Side-chain swaps in a minibinder against a bacterial DUF2190 family protein

The target was a bacterial protein of the DUF2190 family, possibly a single domain of it. The site lay along one of its β-strands, where a largely hydrophobic stretch ran close to several charged residues.

Target sequence: MTNLAITAADVRIVAIWEMMPDGPVNETVAAGVPVREDATTGKYTPGNGSDTTENQIRGIAVNSAVAGETITPMKKGVLDIGDALSSYSYGVPIYLSDTDGTLANTAGSQSVIVGRVIAAWGNTTADKLLLVDL

Starting minibinder, 90 residues: GRLPRRIMRDPRARREVERAMRAIMRAIREGRPVDPEDFAVLDRHDIVLAYDPDGDLMFYDQRSGEYIYAEGLSDEQKRRLMREYLRARR

Modelled complex:
Amino acid sequence: MTNLAITAADVRIVAIWEMMPDGPVNETVAAGVPVREDATTGKYTPGNGSDTTENQIRGIAVNSAVAGETITPMKKGVLDIGDALSSYSYGVPIYLSDTDGTLANTAGSQSVIVGRVIAAWGNTTADKLLLVDL
Amino acid sequence: GRLPRRIMRDPRARREVERAMRAIMRAIREGRPVDPEDFAVLDRHDIVLAYDPDGDLMFYDQRSGEYIYAEGLSDEQKRRLMREYLRARR
């Protein structure tokens, strides 16, 4: 299992199909982080693939926030995540990692597919984007 | 389309963003490369280029969720604009 190295400042929306409602974060969430809804507070919080509570991912954060701020997670769409996909072939699935708030190239303990690697629109080079399909 | 209300209320931001968007659109219509600084202006104001659910190209305000459509471009010009944008952000 190799975690994707996502730099929050590199995360940009490329296409929107479905966004989750804007809502407060339970703790600091960086752009690119998979989020779940916390069972106690109802706020967005980082999730992971370690168990059936942590793995209930609702979307990927597209902006960073600290407690007291809000995010609008992407449920379905396309994200540019910088160079984080450069080592992976087009079409490979991207998974929720067992590492908290992280994506990976292989499944964690709970197998959750977040999406897959696709080509940029009109791309004549090997640019790679994350198709999000949660 | 109209700029987001938060930009419209700030005269300095309004001028800067309007100038950048106009320069971007003009460069694409004229078949010239877009100046990366014009994209950087949008980035400083949390505005990105993105496709909406219908596949129409827009400037998207990540703070308010408002759509500003890139009107008056052919499909080929829209694809070129998005390609230049994605490359400038690498």
């Amino acid at each position: 299992m190799t975690n994707l190295a996502i730099t929050a400042a590199d995360v940009r929306i490329v296409a929107i199909w479905e966004m989750m409602p804007d809502g407060p974060v339970n703790e600091t969430v960086a752009a690119g982080v998979p989020v779940r809804e916390d069972a106690t507070t109802g706020k967005y919080t980082p999730g992971n693939g370690s168990d059936t509570t942590e793995n209930q991912i609702r979307g990927i954060a597209v902006n960073s926030a600290v407690a007291g701020e809000t995010i609008t997670p992407m449920k379905k769409g396309v994200l540019d995540i910088g160079d984080a996909l450069s080592s992976y072939s087009y079409g490979v699935p991207i998974y929720l990692s067992d590492t908290d708030g992280t994506l990976a190239n292989t499944a964690g303990s709970q197998s959750v597919i977040v999406g897959r690697v696709i080509a940029a629109w009109g791309n004549t080079t090997a640019d790679k984007l994350l198709l999000v399909d949660l | 389309g109209r700029l987001p209300r938060r930009i419209m209320r700030d005269p300095r931001a309004r001028r800067e963003v309007e100038r950048a968007m106009r320069a971007i659109m003009r460069a694409i219509r004229e078949g010239r490369p877009v100046d990366p600084e014009d994209f950087a202006v949008l980035d400083r104001h949390d505005i990105v280029l993105a496709y909406d659910p219908d596949g129409d190209l827009m400037f998207y305000d990540q703070r308010s969720g408002e759509y500003i459509y890139a009107e008056g471009l052919s499909d080929e010009q829209k694809r070129r604009l998005m390609r230049e944008y994605l490359r400038a952000r690498r």

All structures were generated by a model, and their effects on binding were predicted rather than measured. Each design carried a single swap and was compared with the reference, the best design up to that point.

At the start, the binder's first strand paired with the target strand running from R12 to W17. Binder residues A50, Y51, P53, M58 and Y60 covered the target's I13 to W17, while binder D43 formed a salt bridge with target R12, and binder R90 formed others with target D80 and D127.

The first swap was Y to H at position 51, in the binder's first strand. The tyrosine made backbone hydrogen bonds with target V14 and I16 and rested against A15 and W121. The design ranked lower, and the model could not place it reliably. Histidine can make the same backbone bonds, so the loss probably came from its smaller, more polar ring.

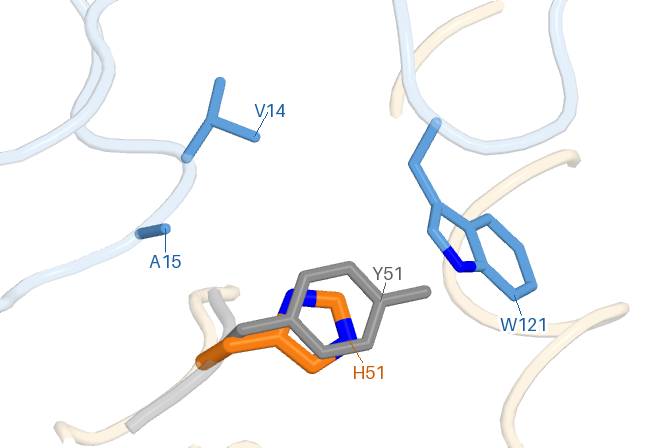
Y to H at position 51 near target V14, A15 and W121, with the old side chain gray, the new one orange and target residues blue. The close-ups each come from a single predicted structure, whose polar contacts are dashed; the text counts only contacts that most of the models share.

In the same strand, L49 only grazed target I13. With L to R at position 49, the modelled interface deteriorated sharply and no dependable pose emerged. So slight a contact does not explain this, though the leucine may have supported the binder's own fold.

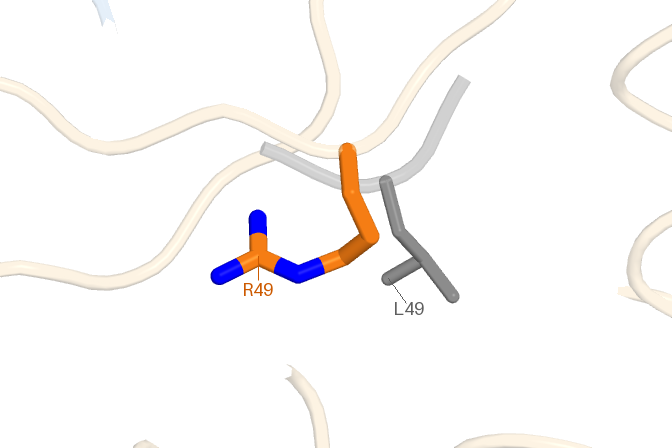
L to R at position 49, with no target residue close enough to be drawn.

Y to P at position 51 again replaced the tyrosine that paired with target V14 and I16. This design ranked far lower, with its placement uncertain. Proline lacks a backbone amide hydrogen and fits poorly in strands, so it probably disrupted the pairing as well as removing the ring.

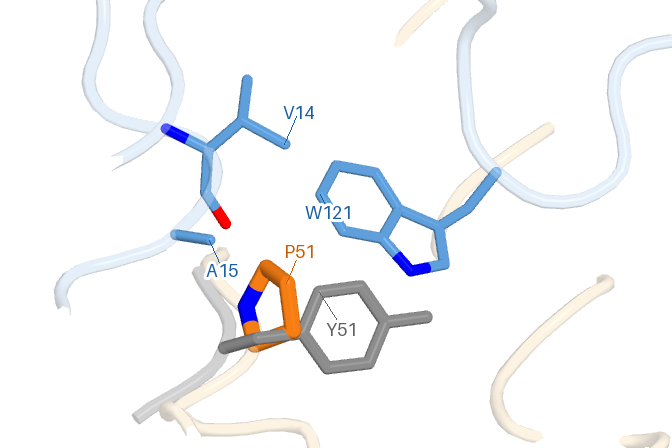
Y to P at position 51, laid onto the earlier pose, with target V14, A15 and W121.

L to M at position 86, in the binder's fourth helix, altered a residue in marginal contact with target V14 and D80. The ranking was essentially unchanged, and the swap was not kept. Methionine settled against V14, apparently an even trade between hydrophobic side chains of similar size.

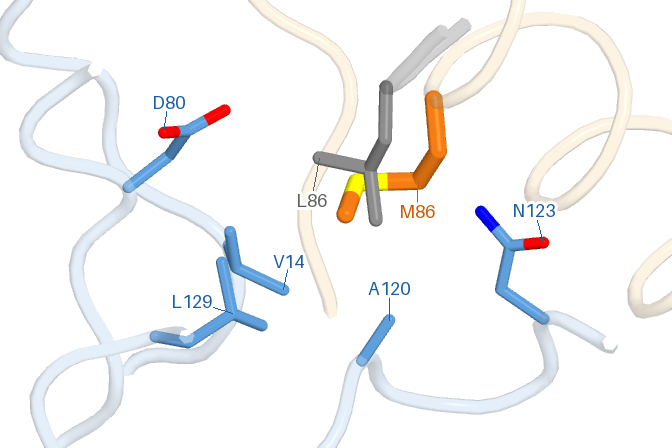
L to M at position 86, with target V14, D80, A120, N123 and L129.

Further along that helix, binder R89 lay against target R12 despite their like charges. After R to Q at position 89, the design ranked lower and had no well-defined pose. Any relief from repulsion seemed to be outweighed by losing the long, charged side chain.

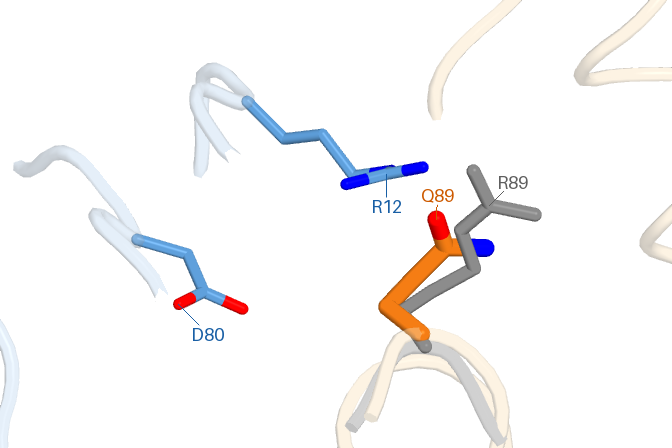
R to Q at position 89, laid onto the earlier pose, with target R12 and D80.

V to S at position 48 changed a first-strand residue that brushed target R12 and I13. The modelled interface improved greatly, and this design became the reference. Serine sat against R12, binder D46 gained a salt bridge with that arginine, and binder Q62 and Y67 came to rest on target R12 and I16, respectively. Removing the branched valine may have made room for R12 to settle among polar partners.

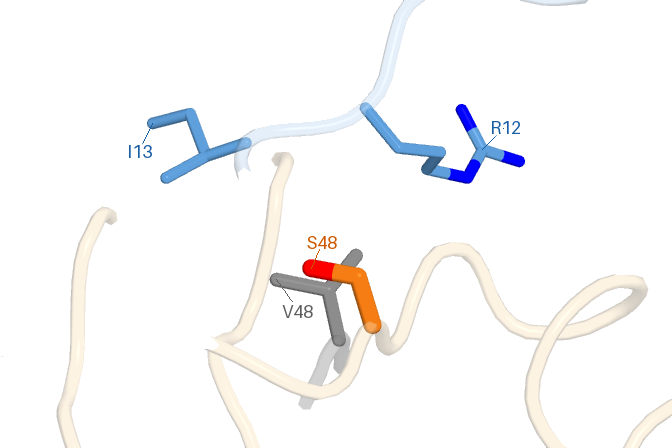
V to S at position 48, with target R12 and I13.

In the binder's second strand, Y60 covered target I13 and I16. Swapping Y to E at position 60 gave a design that ranked far lower and could not be positioned with confidence. A carboxylate was probably a poor substitute for an aromatic ring over these hydrophobic side chains.

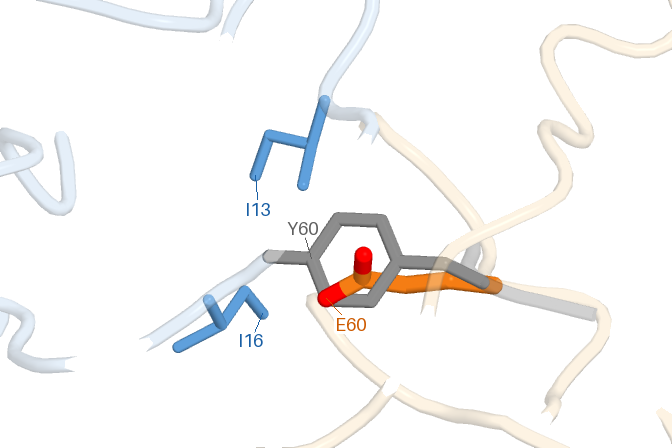
Y to E at position 60, laid onto the earlier pose, with target I13 and I16.

R to K at position 89 came next. In the current reference, this arginine lay against target R12, hydrogen-bonded to the backbone of D10 and formed a salt bridge with D80. The modelled interface deteriorated badly. Lysine stayed beside R12 but bonded to the target backbone at A9 and missed D80. Contacts elsewhere were rearranged, with binder D46 losing its bridge to R12. Positive charge alone seemed insufficient, perhaps because arginine's broad guanidinium group can engage several partners at once.

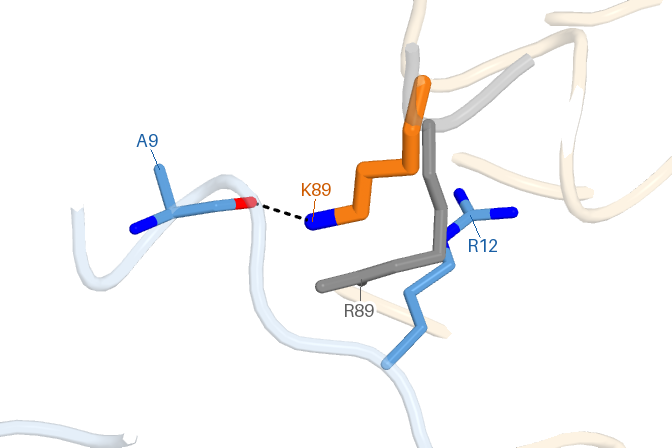
R to K at position 89, with the old binder laid onto the new pose and target A9 and R12 drawn.

Binder A50, in the first strand, fitted against target I13 and V14. The design with A to L at position 50 ranked far lower, and no reliable arrangement was found. There was probably too little room for leucine where the strands met.

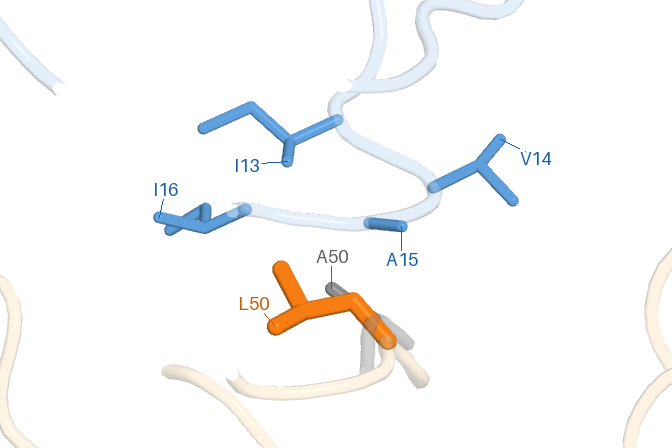
A to L at position 50, with target I13, V14, A15 and I16.

L to A at position 86 shortened a side chain that lightly touched target V14, D80, A120 and D127. The design ranked lower, and alanine kept no consistent contact with the target. Since methionine had been tolerated, this position appeared to need some hydrophobic bulk.

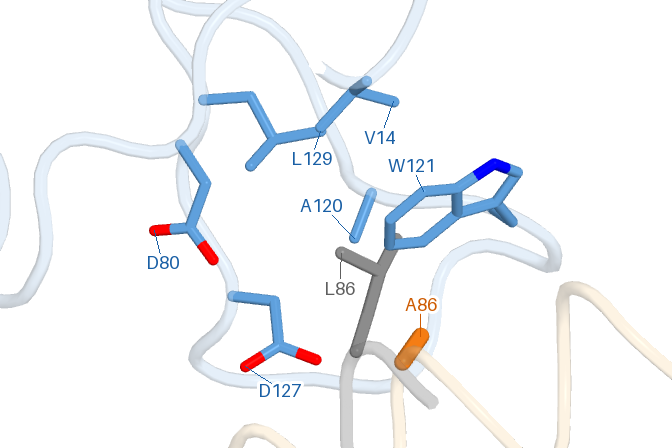
L to A at position 86, with target V14, D80, A120, W121, D127 and L129.

The binder's last residue, R90, made only glancing contact with target D127 in this reference. With R to A at position 90, the modelled interface deteriorated severely and the pose became uncertain. That contact hardly accounts for the effect, but the salt bridges seen in the starting design suggest that a positive charge near target D80 and D127 mattered.

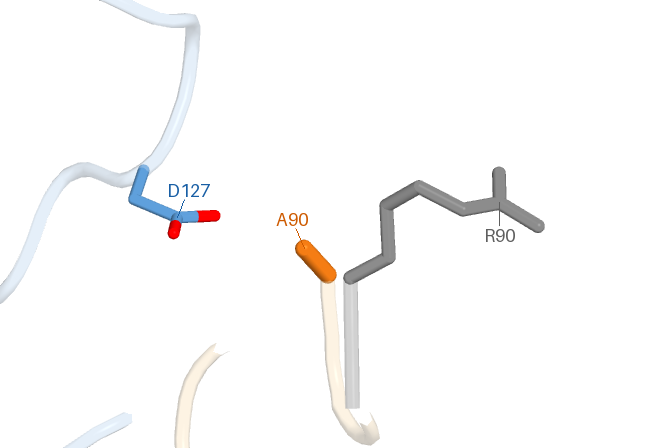
R to A at position 90, with target D127.

D to R at position 43 reversed a charge in the binder's third helix, where the aspartate held target R12 through a salt bridge and a backbone hydrogen bond. This design ranked lower. The new arginine bonded to the backbone of target A9 and lay against R12, while binder D46, S48 and Q62 lost contacts with R12. Replacing attraction with repulsion probably unsettled that cluster.

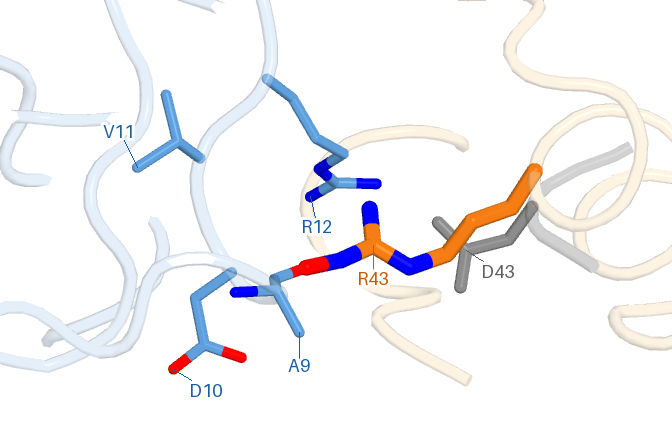
D to R at position 43, with target A9, D10, V11 and R12.

M to E at position 8 concerned a residue in the binder's first helix with no persistent target contact. The design ranked higher and became the reference, carrying E8 alongside S48. Glutamate made no lasting contact either, and binder Y67 no longer rested on target I16. The contacts do not explain the gain, which may have arisen within the binder's arginine-rich helical region.

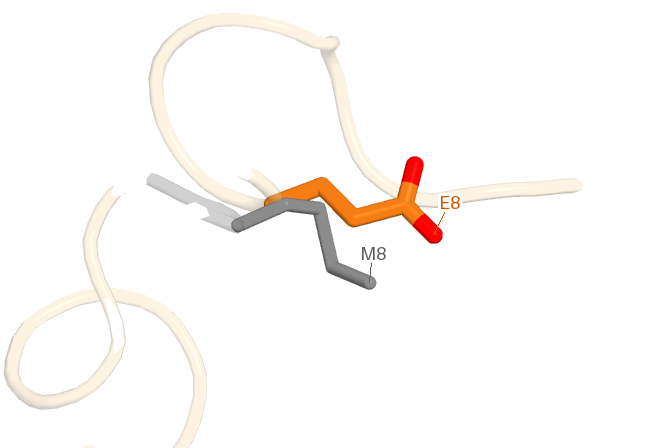
M to E at position 8, with no target residue close enough to be drawn.

From a binder loop, Q62 lay against target R12 and I13 and hydrogen-bonded to the backbone of target I13 and V62. After Q to L at position 62, the modelled interface deteriorated. The pose shifted, with leucine touching target V62 and N63 and making a backbone hydrogen bond with T72, while binder D46 lost its bridge to R12. Glutamine's side-chain amide had probably helped hold the original alignment.

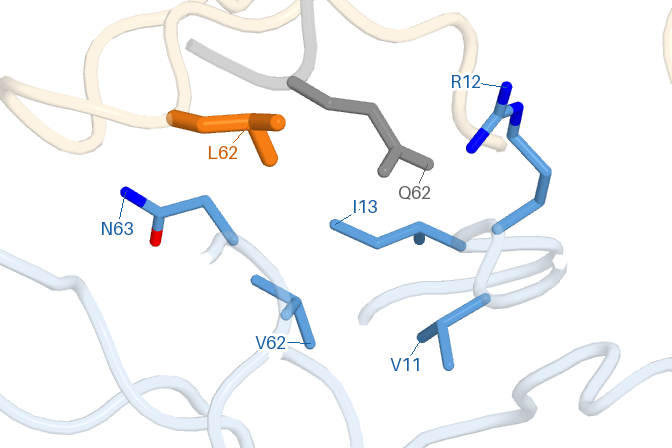
Q to L at position 62, with target V11, R12, I13, V62 and N63.

R to W at position 89 put an aromatic ring in place of the arginine that linked target D10, R12 and D80. The design ranked far lower. Tryptophan still lay against R12, but the bonds to D10 and D80 disappeared and the binder moved. As with glutamine and lysine, the result suggested that arginine's combination of reach, charge and hydrogen bonding was hard to replace.

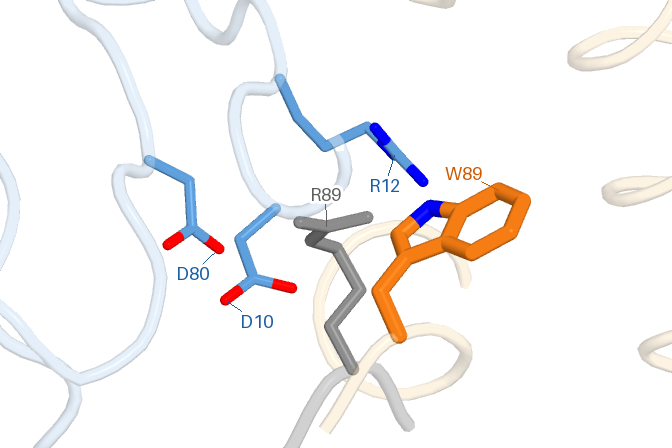
R to W at position 89, with target D10, R12 and D80.

In this reference, the binder's terminal R90 formed salt bridges with target D80 and D127. Swapping R to F at position 90 made the modelled interface deteriorate markedly. Phenylalanine lay against target R12 instead, and binder A50 left target V14 as other contacts rearranged. Together with the alanine result, this pointed to a need for positive charge, which bulk did not meet.

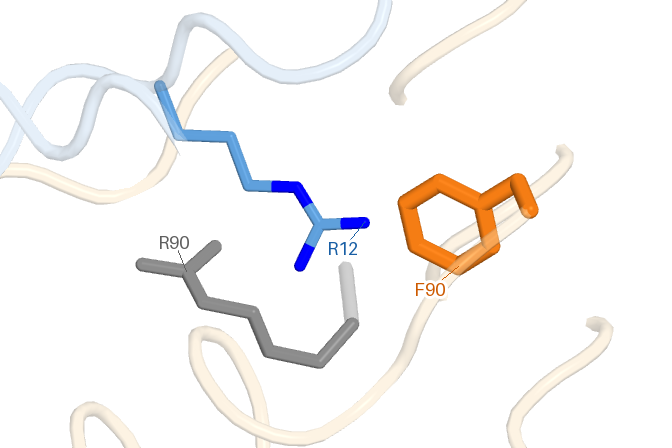
R to F at position 90, with the old binder laid onto the new pose and target R12 drawn.

S to G at position 48 removed the side chain that rested on target R12. The design ranked higher and became the reference, with E8 retained. Glycine itself made no sustained target contact. The progression from valine through serine to glycine suggested that space for R12, or backbone freedom, was worth more here than direct contact.

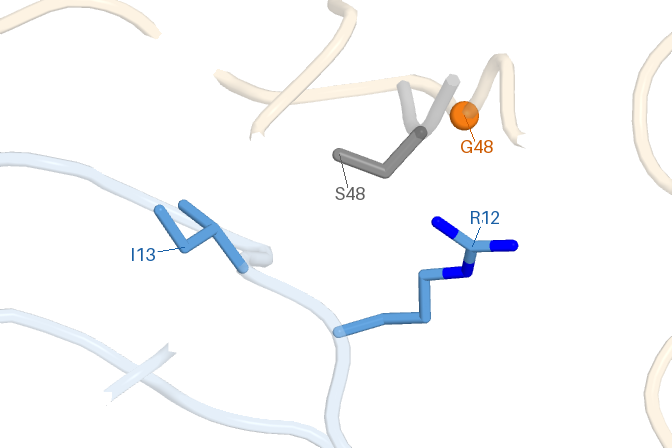
S to G at position 48, with target R12 and I13.

R to Q at position 87 changed a fourth-helix residue that skimmed target T124, T125 and D127. The design ranked about level with the reference and was not adopted. Glutamine had no regular target contact, suggesting that this peripheral arginine contributed little.

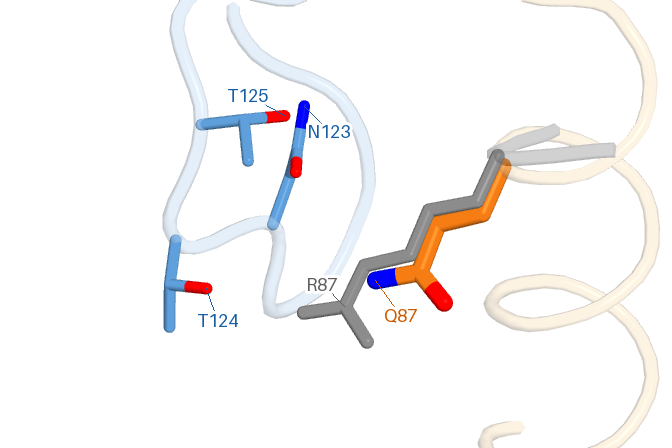
R to Q at position 87, with target N123, T124 and T125.

The best design overall was therefore the one combining M to E at position 8 with V to G at position 48, the latter reached through serine. It ranked far higher than the start, and its interface was predicted with confidence.

Final sequence: GRLPRRIERDPRARREVERAMRAIMRAIREGRPVDPEDFAVLDRHDIGLAYDPDGDLMFYDQRSGEYIYAEGLSDEQKRRLMREYLRARR

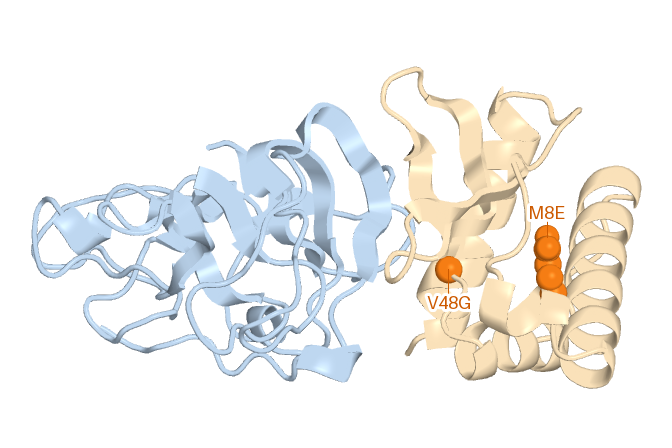
The final complex, with the target pale blue, the binder pale orange and the side chains that differ from the start shown as orange spheres.

The predictions favored a binder that paired its strand with the target's backbone at V14 and I16 and covered the hydrophobic surface alongside. That role suited tyrosines at binder positions 51 and 60 and a small alanine at 50, with leucine retained at 49 and leucine or methionine at 86. Around target R12, they favored acidic partners at binder positions 43 and 46, as little side chain as possible at 48, and a glutamine at 62 to bond to the target backbone. Arginines at binder positions 89 and 90 were preferred for reaching the target's D10 backbone and its acidic D80 and D127. Glutamate at binder position 8 helped for reasons the interface did not reveal.

The changes to avoid, by the same predictions, were proline in the pairing strand, added bulk at binder position 50, charged or more polar replacements at 49, 51 and 60, a positive charge at 43, leucine at 62, truncation at 86, and loss of either of the last two arginines, even to lysine at 89.